Scientist: Which surface does this nanobody cover on its target, the toluene tolerance protein from a Moraxellaceae bacterium?

Colleague: Mainly a short loop near the N-terminus, the end of a helix with the alanine-rich loop after it, and a turn farther along the chain. The structures are modelled, and every effect on binding is a computational judgement of the interface rather than a measurement.

Scientist: The target sequence is: MSDMLASDGNCLRLSGAITYDNADAVCADGIAVLEQAATAVVVDLTGLTSASSLTVAVLLRWARTAAARGYQLQLTNVPERCRAIARVSGLAEALPEV

The starting nanobody is: QVQLVETGGGLVQAGGSLRLSCVASGGTDSINAMGWFRQAPGKERDFVAGILWSGGTTYYQDSVKGRFTISRDNAKNTVYLQMNSLKPEDTAVYYCKAGVVLNSRRGRYEGVWGRGTLVTVSS

Predicted starting complex, target first:
Amino acid sequence: MSDMLASDGNCLRLSGAITYDNADAVCADGIAVLEQAATAVVVDLTGLTSASSLTVAVLLRWARTAAARGYQLQLTNVPERCRAIARVSGLAEALPEV
Amino acid sequence: QVQLVETGGGLVQAGGSLRLSCVASGGTDSINAMGWFRQAPGKERDFVAGILWSGGTTYYQDSVKGRFTISRDNAKNTVYLQMNSLKPEDTAVYYCKAGVVLNSRRGRYEGVWGRGTLVTVSS
Repeated sequence: MSDMLASDGNCLRLSGAITYDNADAVCADGIAVLEQAATAVVVDLTGLTSASSLTVAVLLRWARTAAARGYQLQLTNVPERCRAIARVSGLAEALPEV
Repeated sequence: QVQLVETGGGLVQAGGSLRLSCVASGGTDSINAMGWFRQAPGKERDFVAGILWSGGTTYYQDSVKGRFTISRDNAKNTVYLQMNSLKPEDTAVYYCKAGVVLNSRRGRYEGVWGRGTLVTVSS
């Protein structure tokens, strides 16, 4: 699992910056958490330091994975710039916050 | 190794009720959550309801909220799914799943599936 992710199987904490070098691995590790979880997953973004369309793309992939499994991915502590990027891109409803 | 056994499935008329049980055994001290999923013919397994071991927080798919209740027995590693006001669209194989912590330092965990129990709701 990437150093950027920590999980207890239900809360997924993402820390650090998503870059072109790590995005695929971080995305895949989050998908593995979502696929293994016994209940709905909440993503905690307190430690996220990147705010880019690449960051939003990773979060969207996780949201789509959760939706395919029958629940809406919940995000907490979303950085304002990530929220702004999602809105400008027309994707805000795909990234619901708690 | 954690093992899960579901019971309580069967045939019921629309509007009826069933109670599913899932008993966990083998290494159960490492369970941090349990949930129910269902798979209708030709479809993917969909989340139905889940419960966290710590704090007992519950989660439900929107289509079952208010009709289904997940609970657990405090003295046992058992979860229940009480299904009320059943509809034909609830027909599926219902699977229990446990979230198992393998290594808390490394964030290693796995989902363990039960064998499933069939619920058929006739119109």

Numbering runs sequentially along each chain, with no antibody scheme. Does the mutant with E110N and G111S gain or lose affinity?

Colleague: It is predicted to lose affinity. In the binder's CDR3, position 110 only grazes the target's Gln36, before and after. Ser111 keeps glycine's backbone hydrogen bond to Gln36 and adds another through its side chain, so the contacts don't explain the loss. The starting design remains the running best.

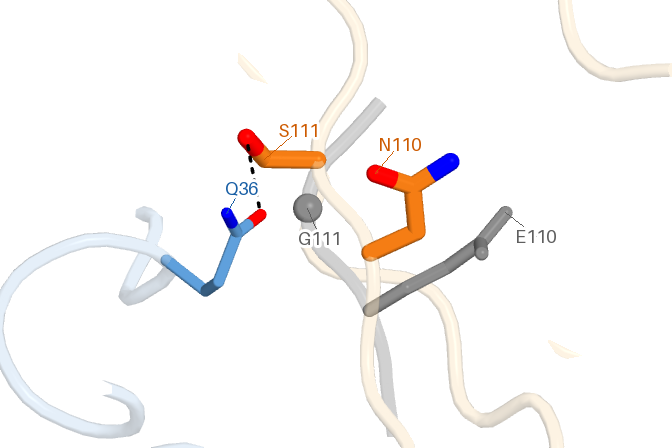
G111S and E110N beside target Gln36, with old side chains gray, new ones orange and target residues blue. In every panel, a dashed line is a polar contact in that particular model; the description keeps to bonds found in a majority of the models.

Scientist: Does G35H favour or disfavour binding?

Colleague: It strongly disfavours predicted binding. The binder's Gly35, in CDR1, lightly touches target Ala38, while the histidine mutant has no reliable pose. There is probably no room for a ring here.

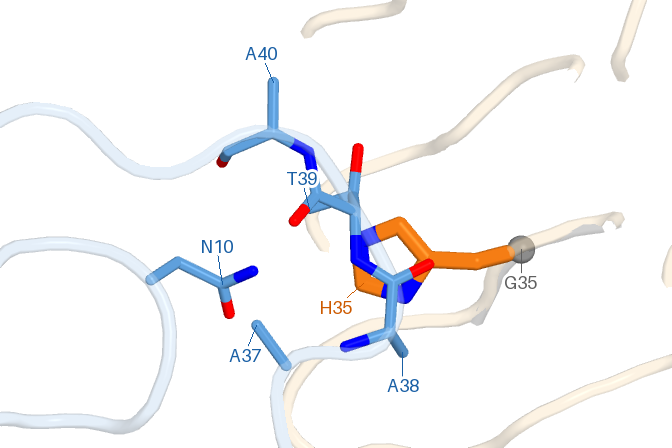
G35H overlaid on the earlier pose, near target Asn10 and Ala37 to Ala40.

Scientist: Gain, loss or no change from G35N with Y109F?

Colleague: A large computed loss. Originally Gly35 borders target Ala38, and CDR3's Tyr109 rests against target Ser7 and Gly9. The mutant cannot be placed with confidence, and this pair alone doesn't show which mutation is responsible.

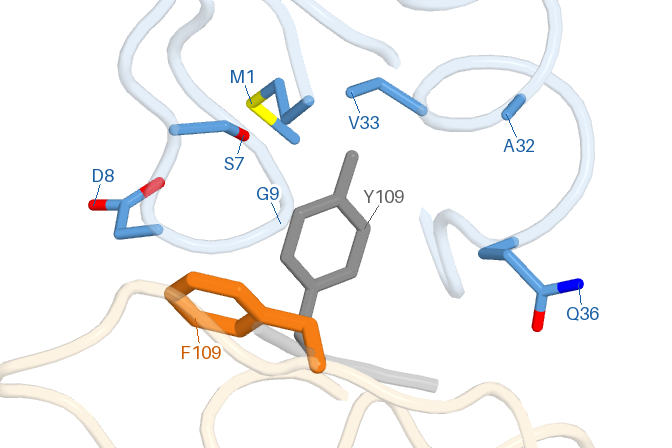
Y109F overlaid on the earlier pose, near target Ser7 to Gly9, Val33 and Gln36.

Scientist: In which direction do G99N and G111N push binding?

Colleague: Sharply downward in the prediction. Both glycines belong to CDR3, with Gly99 skimming target Ala38 and Gly111 bonding to Gln36. No dependable complex emerges with the asparagines, either of which might crowd a close approach.

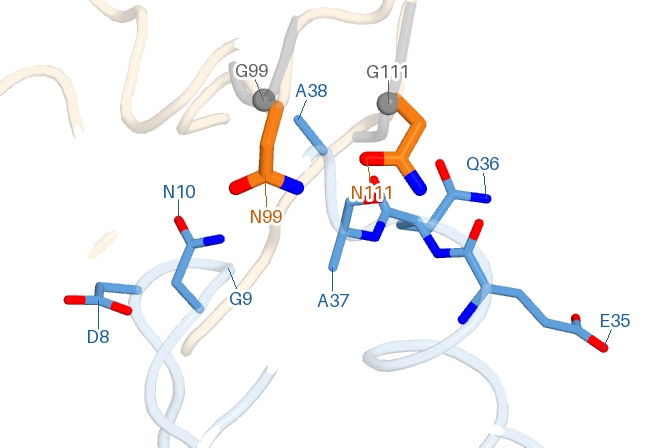
G111N and G99N overlaid on the earlier pose, near target Asp8 to Asn10 and Glu35 to Ala38.

Scientist: What happens to affinity with G35L and L52F?

Colleague: Predicted affinity falls steeply. The mutations add bulk beside target Ala38 and in CDR2, where Leu52 lies against target Asn10, and the binding mode becomes uncertain. Position 35 is a suspect again, though Phe52 could contribute.

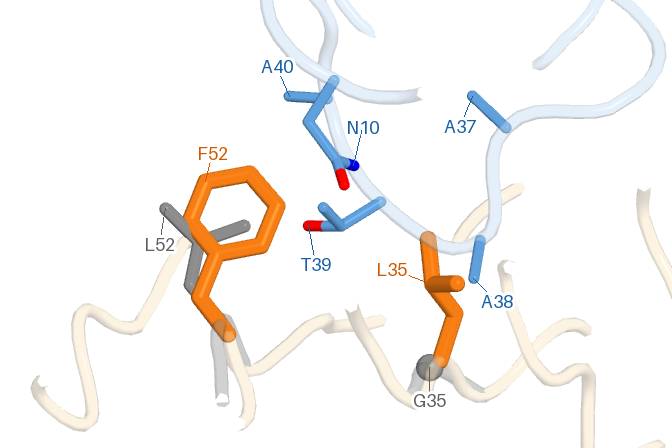
L52F and G35L overlaid on the earlier pose, near target Asn10 and Ala37 to Ala40.

Scientist: Does Y109F alone favour binding or disfavour it?

Colleague: It strongly favours predicted binding, and this mutant becomes the running best. Phe109 keeps tyrosine's contacts with target Ser7 and Gly9 and also reaches Val33 and Gln36. Without the hydroxyl, which is costly to bury unpaired, the ring can plausibly settle against the nonpolar valine. That points to G35N as the problem in the earlier pair.

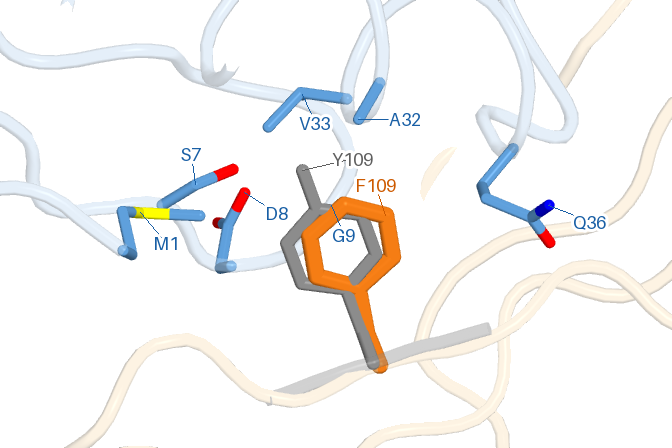
Y109F among target Ser7 to Gly9, Val33 and Gln36.

Scientist: With Phe109 carried forward, is L52P plus G111S a gain or a loss?

Colleague: A large modelled loss. With no trustworthy pose, neither Leu52's contact with target Asn10 nor Gly111's bond to Gln36 has a known replacement. Proline could distort CDR2, but its effect can't be separated from the serine's.

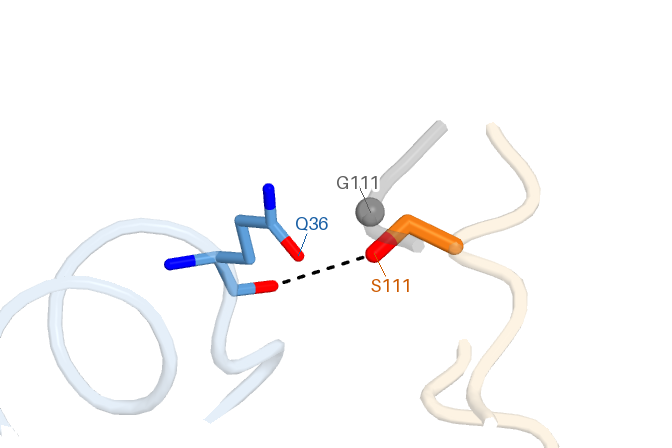
G111S beside target Gln36.

Scientist: Which way does G99P move binding?

Colleague: Far downward, as computed. Gly99 makes only glancing contact with target Ala38, yet the proline mutant has no convincing placement. Proline restricts the backbone and removes its amide hydrogen, so CDR3 may lose a shape that glycine allows.

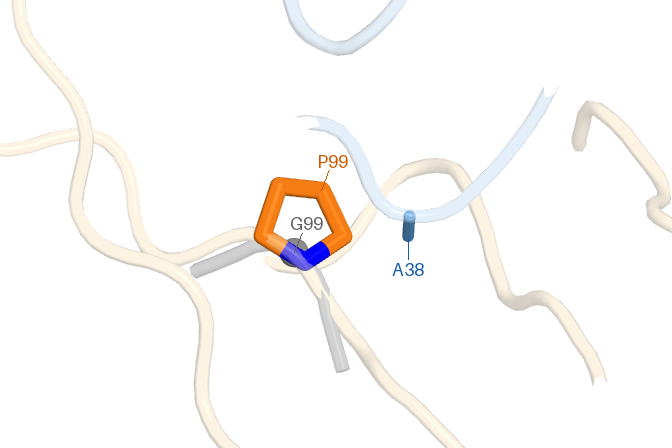
G99P beside target Ala38.

Scientist: Does E110D gain or lose affinity against the running best?

Colleague: It is expected to lose affinity. Aspartate keeps the negative charge on a shorter side chain and brushes target Gln36 just as glutamate does. The contacts offer no explanation.

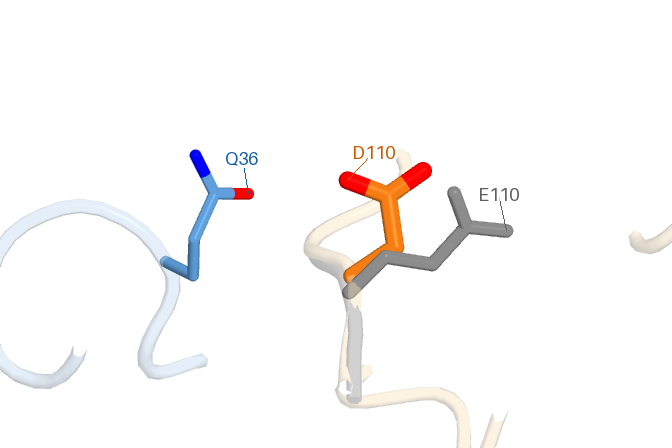
E110D beside target Gln36.

Scientist: Is K97H favourable or unfavourable?

Colleague: Very unfavourable for predicted binding. Lys97, at the base of CDR3, hydrogen-bonds to the backbone of target Glu35, Gln36 and Ala37 and lies against Ala37 and Ala38. The end of a helix exposes carbonyl oxygens, which suit lysine's positive tip. Histidine, shorter and mostly neutral, probably cannot serve them, and the mutant's position is unresolved.

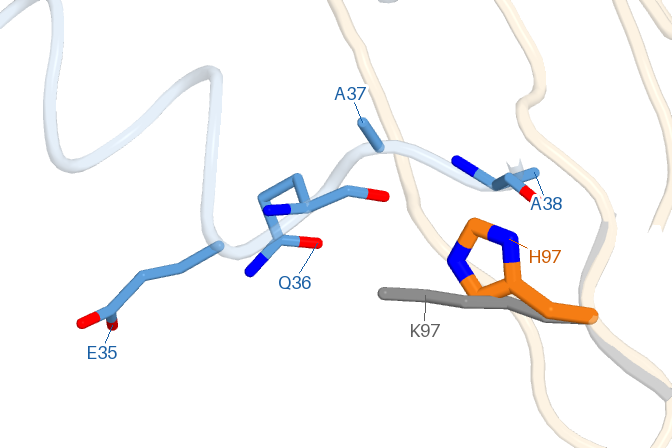
K97H overlaid on the earlier pose, near target Glu35 to Ala38.

Scientist: Gain, loss or no change from G111F?

Colleague: A heavy predicted loss. Gly111 brings the binder's backbone within hydrogen-bonding distance of target Gln36, whereas phenylalanine yields no credible complex. Its ring may obstruct that approach, or the loop may need glycine's flexibility.

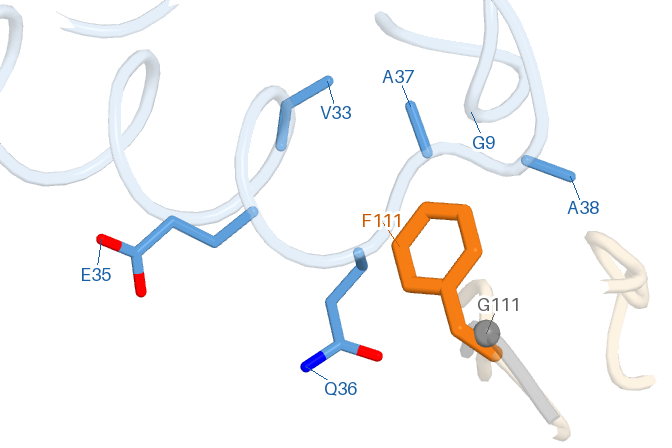
G111F overlaid on the earlier pose, near target Gly9, Val33 and Glu35 to Ala38.

Scientist: Where do N32A and G111S together push binding?

Colleague: Steeply downward in the model. In the running best, CDR1's Asn32 hydrogen-bonds to target Asn10 and the backbone of Asp8, while Ala32 merely grazes Asp8. Ser111 bonds to Gln36 through its side chain, but the backbone bond is gone and the binder shifts. Losing these polar anchors is a plausible cause, though neither mutation is isolated.

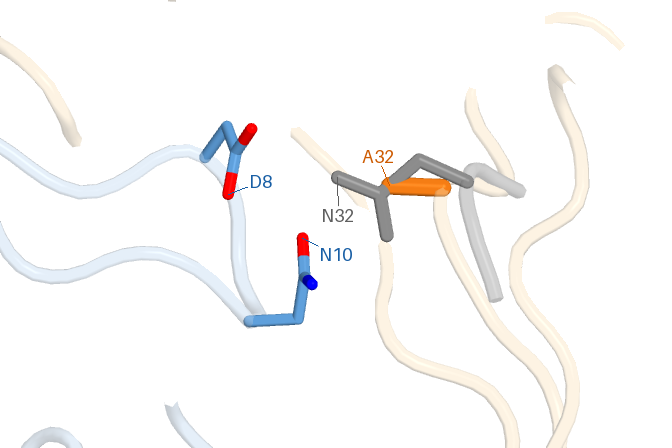
N32A beside target Asp8 and Asn10.

Scientist: Is affinity gained or lost with L52E and G111S?

Colleague: Much of the predicted affinity is lost. A charge replaces the leucine against target Asn10, serine replaces the glycine at Gln36, and no reliable pose remains. Every mutant containing G111S has fared worse, so glutamate can't take the blame alone.

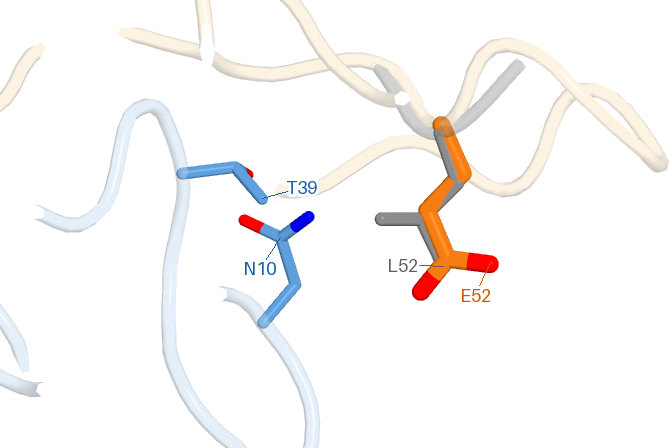
L52E overlaid on the earlier pose, near target Asn10 and Thr39.

Scientist: Do G99K and E110G favour or disfavour binding?

Colleague: They heavily disfavour it, by computation. The original residues touch target Ala38 and Gln36 only faintly, and the mutant's contacts are too uncertain to read. Lysine adds bulk and charge while the new glycine may loosen CDR3, and either could matter.

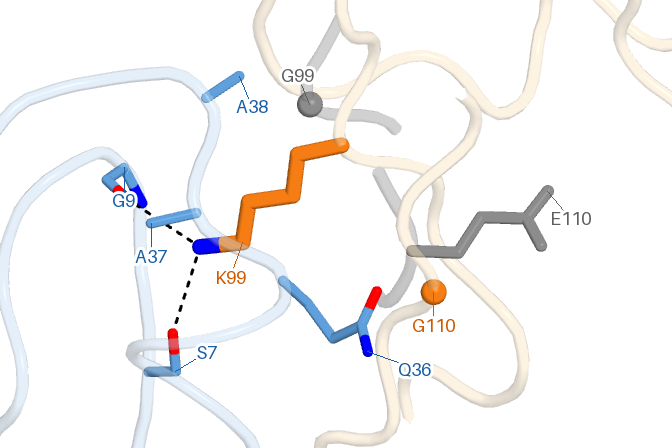
G99K and E110G near target Ser7, Gly9 and Gln36 to Ala38.

Scientist: Is K97A a gain, a loss or neither?

Colleague: A large predicted loss. Alanine cannot make lysine's hydrogen bonds to the target backbone from Glu35 to Ala37, and the mutant finds no settled pose. Since both a ring and a small side chain do poorly, lysine's reach and charge seem to be what count.

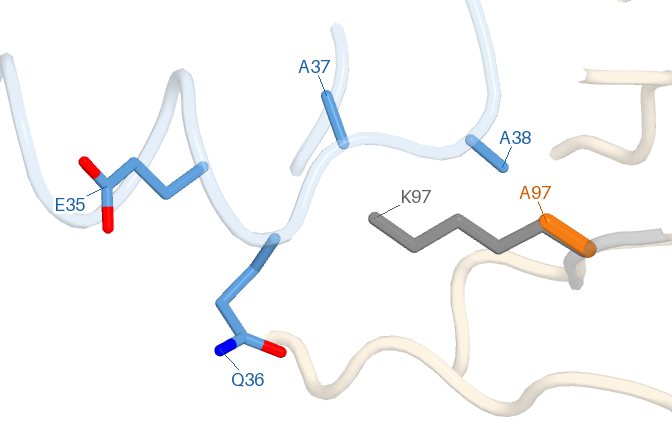
K97A overlaid on the earlier pose, near target Glu35 to Ala38.

Scientist: In which direction do L52H and G107S push binding?

Colleague: Upward, in the prediction, making this the running best. His52 keeps leucine's contact with target Asn10, adds Thr39 and hydrogen-bonds to the Ala40 backbone. In CDR3, Gly107 hardly meets target Met1 and Ser7, whereas Ser107 packs against Met1 and bonds to the Ser7 backbone.

Elsewhere, the binder's Asn32 gains a backbone bond to Asn10 and Phe109 reaches Asp8, although Gly35 loses a backbone bond with Ala38. Both new side chains appear to suit the exposed target backbone, but neither can be credited separately.

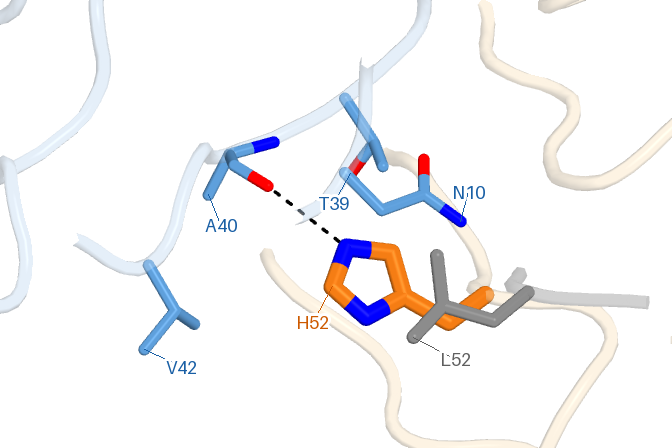
L52H near target Asn10, Thr39, Ala40 and Val42.

Scientist: Keeping His52 and Ser107 too, does G35A gain or lose affinity?

Colleague: Its computed affinity drops sharply. Gly35 only just touches target Ala38, yet adding a single methyl group leaves the pose undetermined. As with the larger replacements, this suggests very tight space or a backbone that needs glycine.

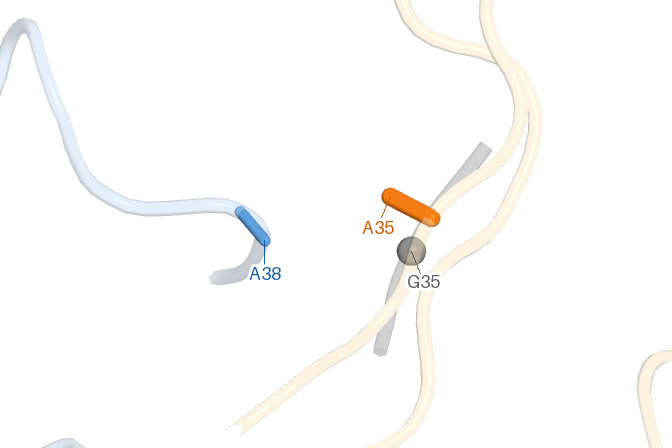
G35A beside target Ala38.

Scientist: Does G111K help or hinder binding?

Colleague: It is predicted to hinder it greatly. Gly111 now bonds through its backbone to both the backbone and side chain of target Gln36, while the lysine mutant cannot be positioned reliably. Polar, aromatic and charged replacements all accompany losses, consistent with a preference for no side chain.

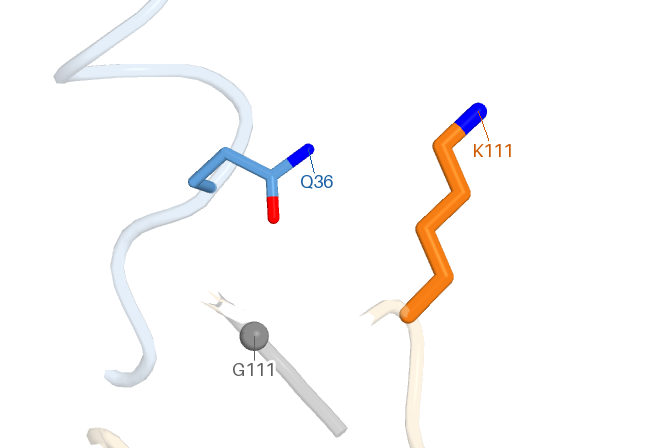
G111K overlaid on the earlier pose, beside target Gln36.

Scientist: Gain, loss or no change from S107Y with F109I?

Colleague: A large modelled loss. Tyr107 packs against target Ala6, Ser7, Leu12 and Val33, but gives up serine's Met1 contact and its bond to Ser7. Ile109 touches only Gln36 and Ala37, leaving the loop that phenylalanine covers.

The binder's Ala33 gains contact with Thr39, and His52 and Ser54 gain bonds to Asn10, but Asn32 loses its bonds to Asp8 and Asn10. The new contacts apparently don't make up for the old, and either mutation could be responsible.

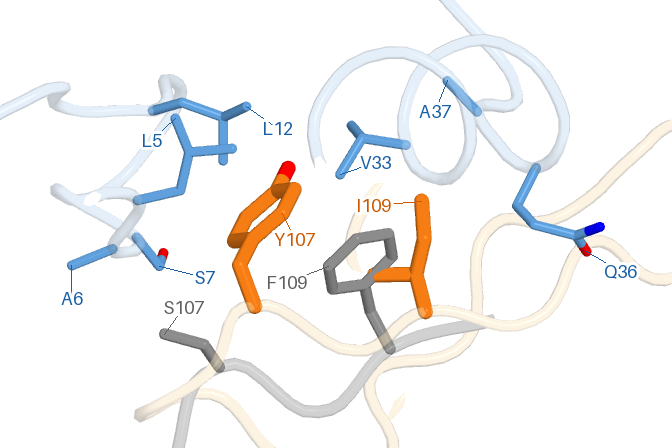
S107Y and F109I near target Leu5 to Ser7, Leu12, Val33, Gln36 and Ala37.

Scientist: Which design is best overall?

Colleague: The one carrying Y109F, L52H and G107S. It has a confidently modelled interface and is predicted to bind far better than the start.

Its sequence is: QVQLVETGGGLVQAGGSLRLSCVASGGTDSINAMGWFRQAPGKERDFVAGIHWSGGTTYYQDSVKGRFTISRDNAKNTVYLQMNSLKPEDTAVYYCKAGVVLNSRRSRFEGVWGRGTLVTVSS

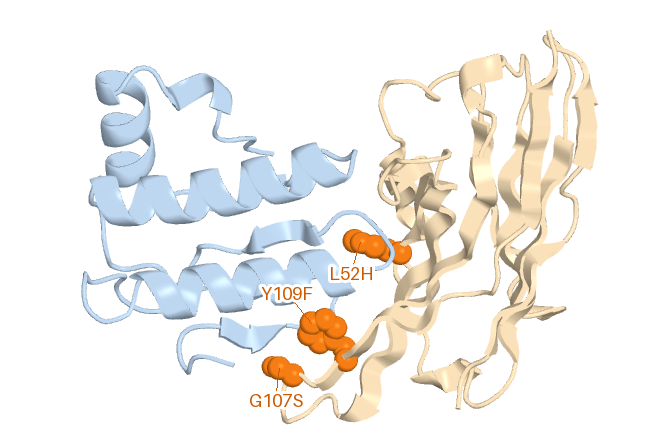
The final complex, with the target pale blue, the binder pale orange and the changed side chains as orange spheres.

Scientist: So what does this target want from a binder?

Colleague: The predictions favour a long, positive side chain, Lys97, at the target's helix end, and a nonpolar ring, Phe109, between the Ser7 to Gly9 stretch and Val33. They also favour hydrogen-bonding side chains facing exposed target backbone: Asn32 at Asp8, His52 at Ala40 and Ser107 at Ser7, though none is tested alone.

The binder's Phe37 covers target Ala38, Phe47 meets Thr39 and Arg69 to Tyr71, and Tyr59 lies against Ala40 and Gln74, but these aromatics are never varied.

The predictions argue against replacing Lys97, shortening Glu110, restoring the hydroxyl at 109, or adding side chains at the binder's Gly35, Gly99 and Gly111, where the target's Gln36 to Ala38 stretch seems to need a close, unobstructed approach.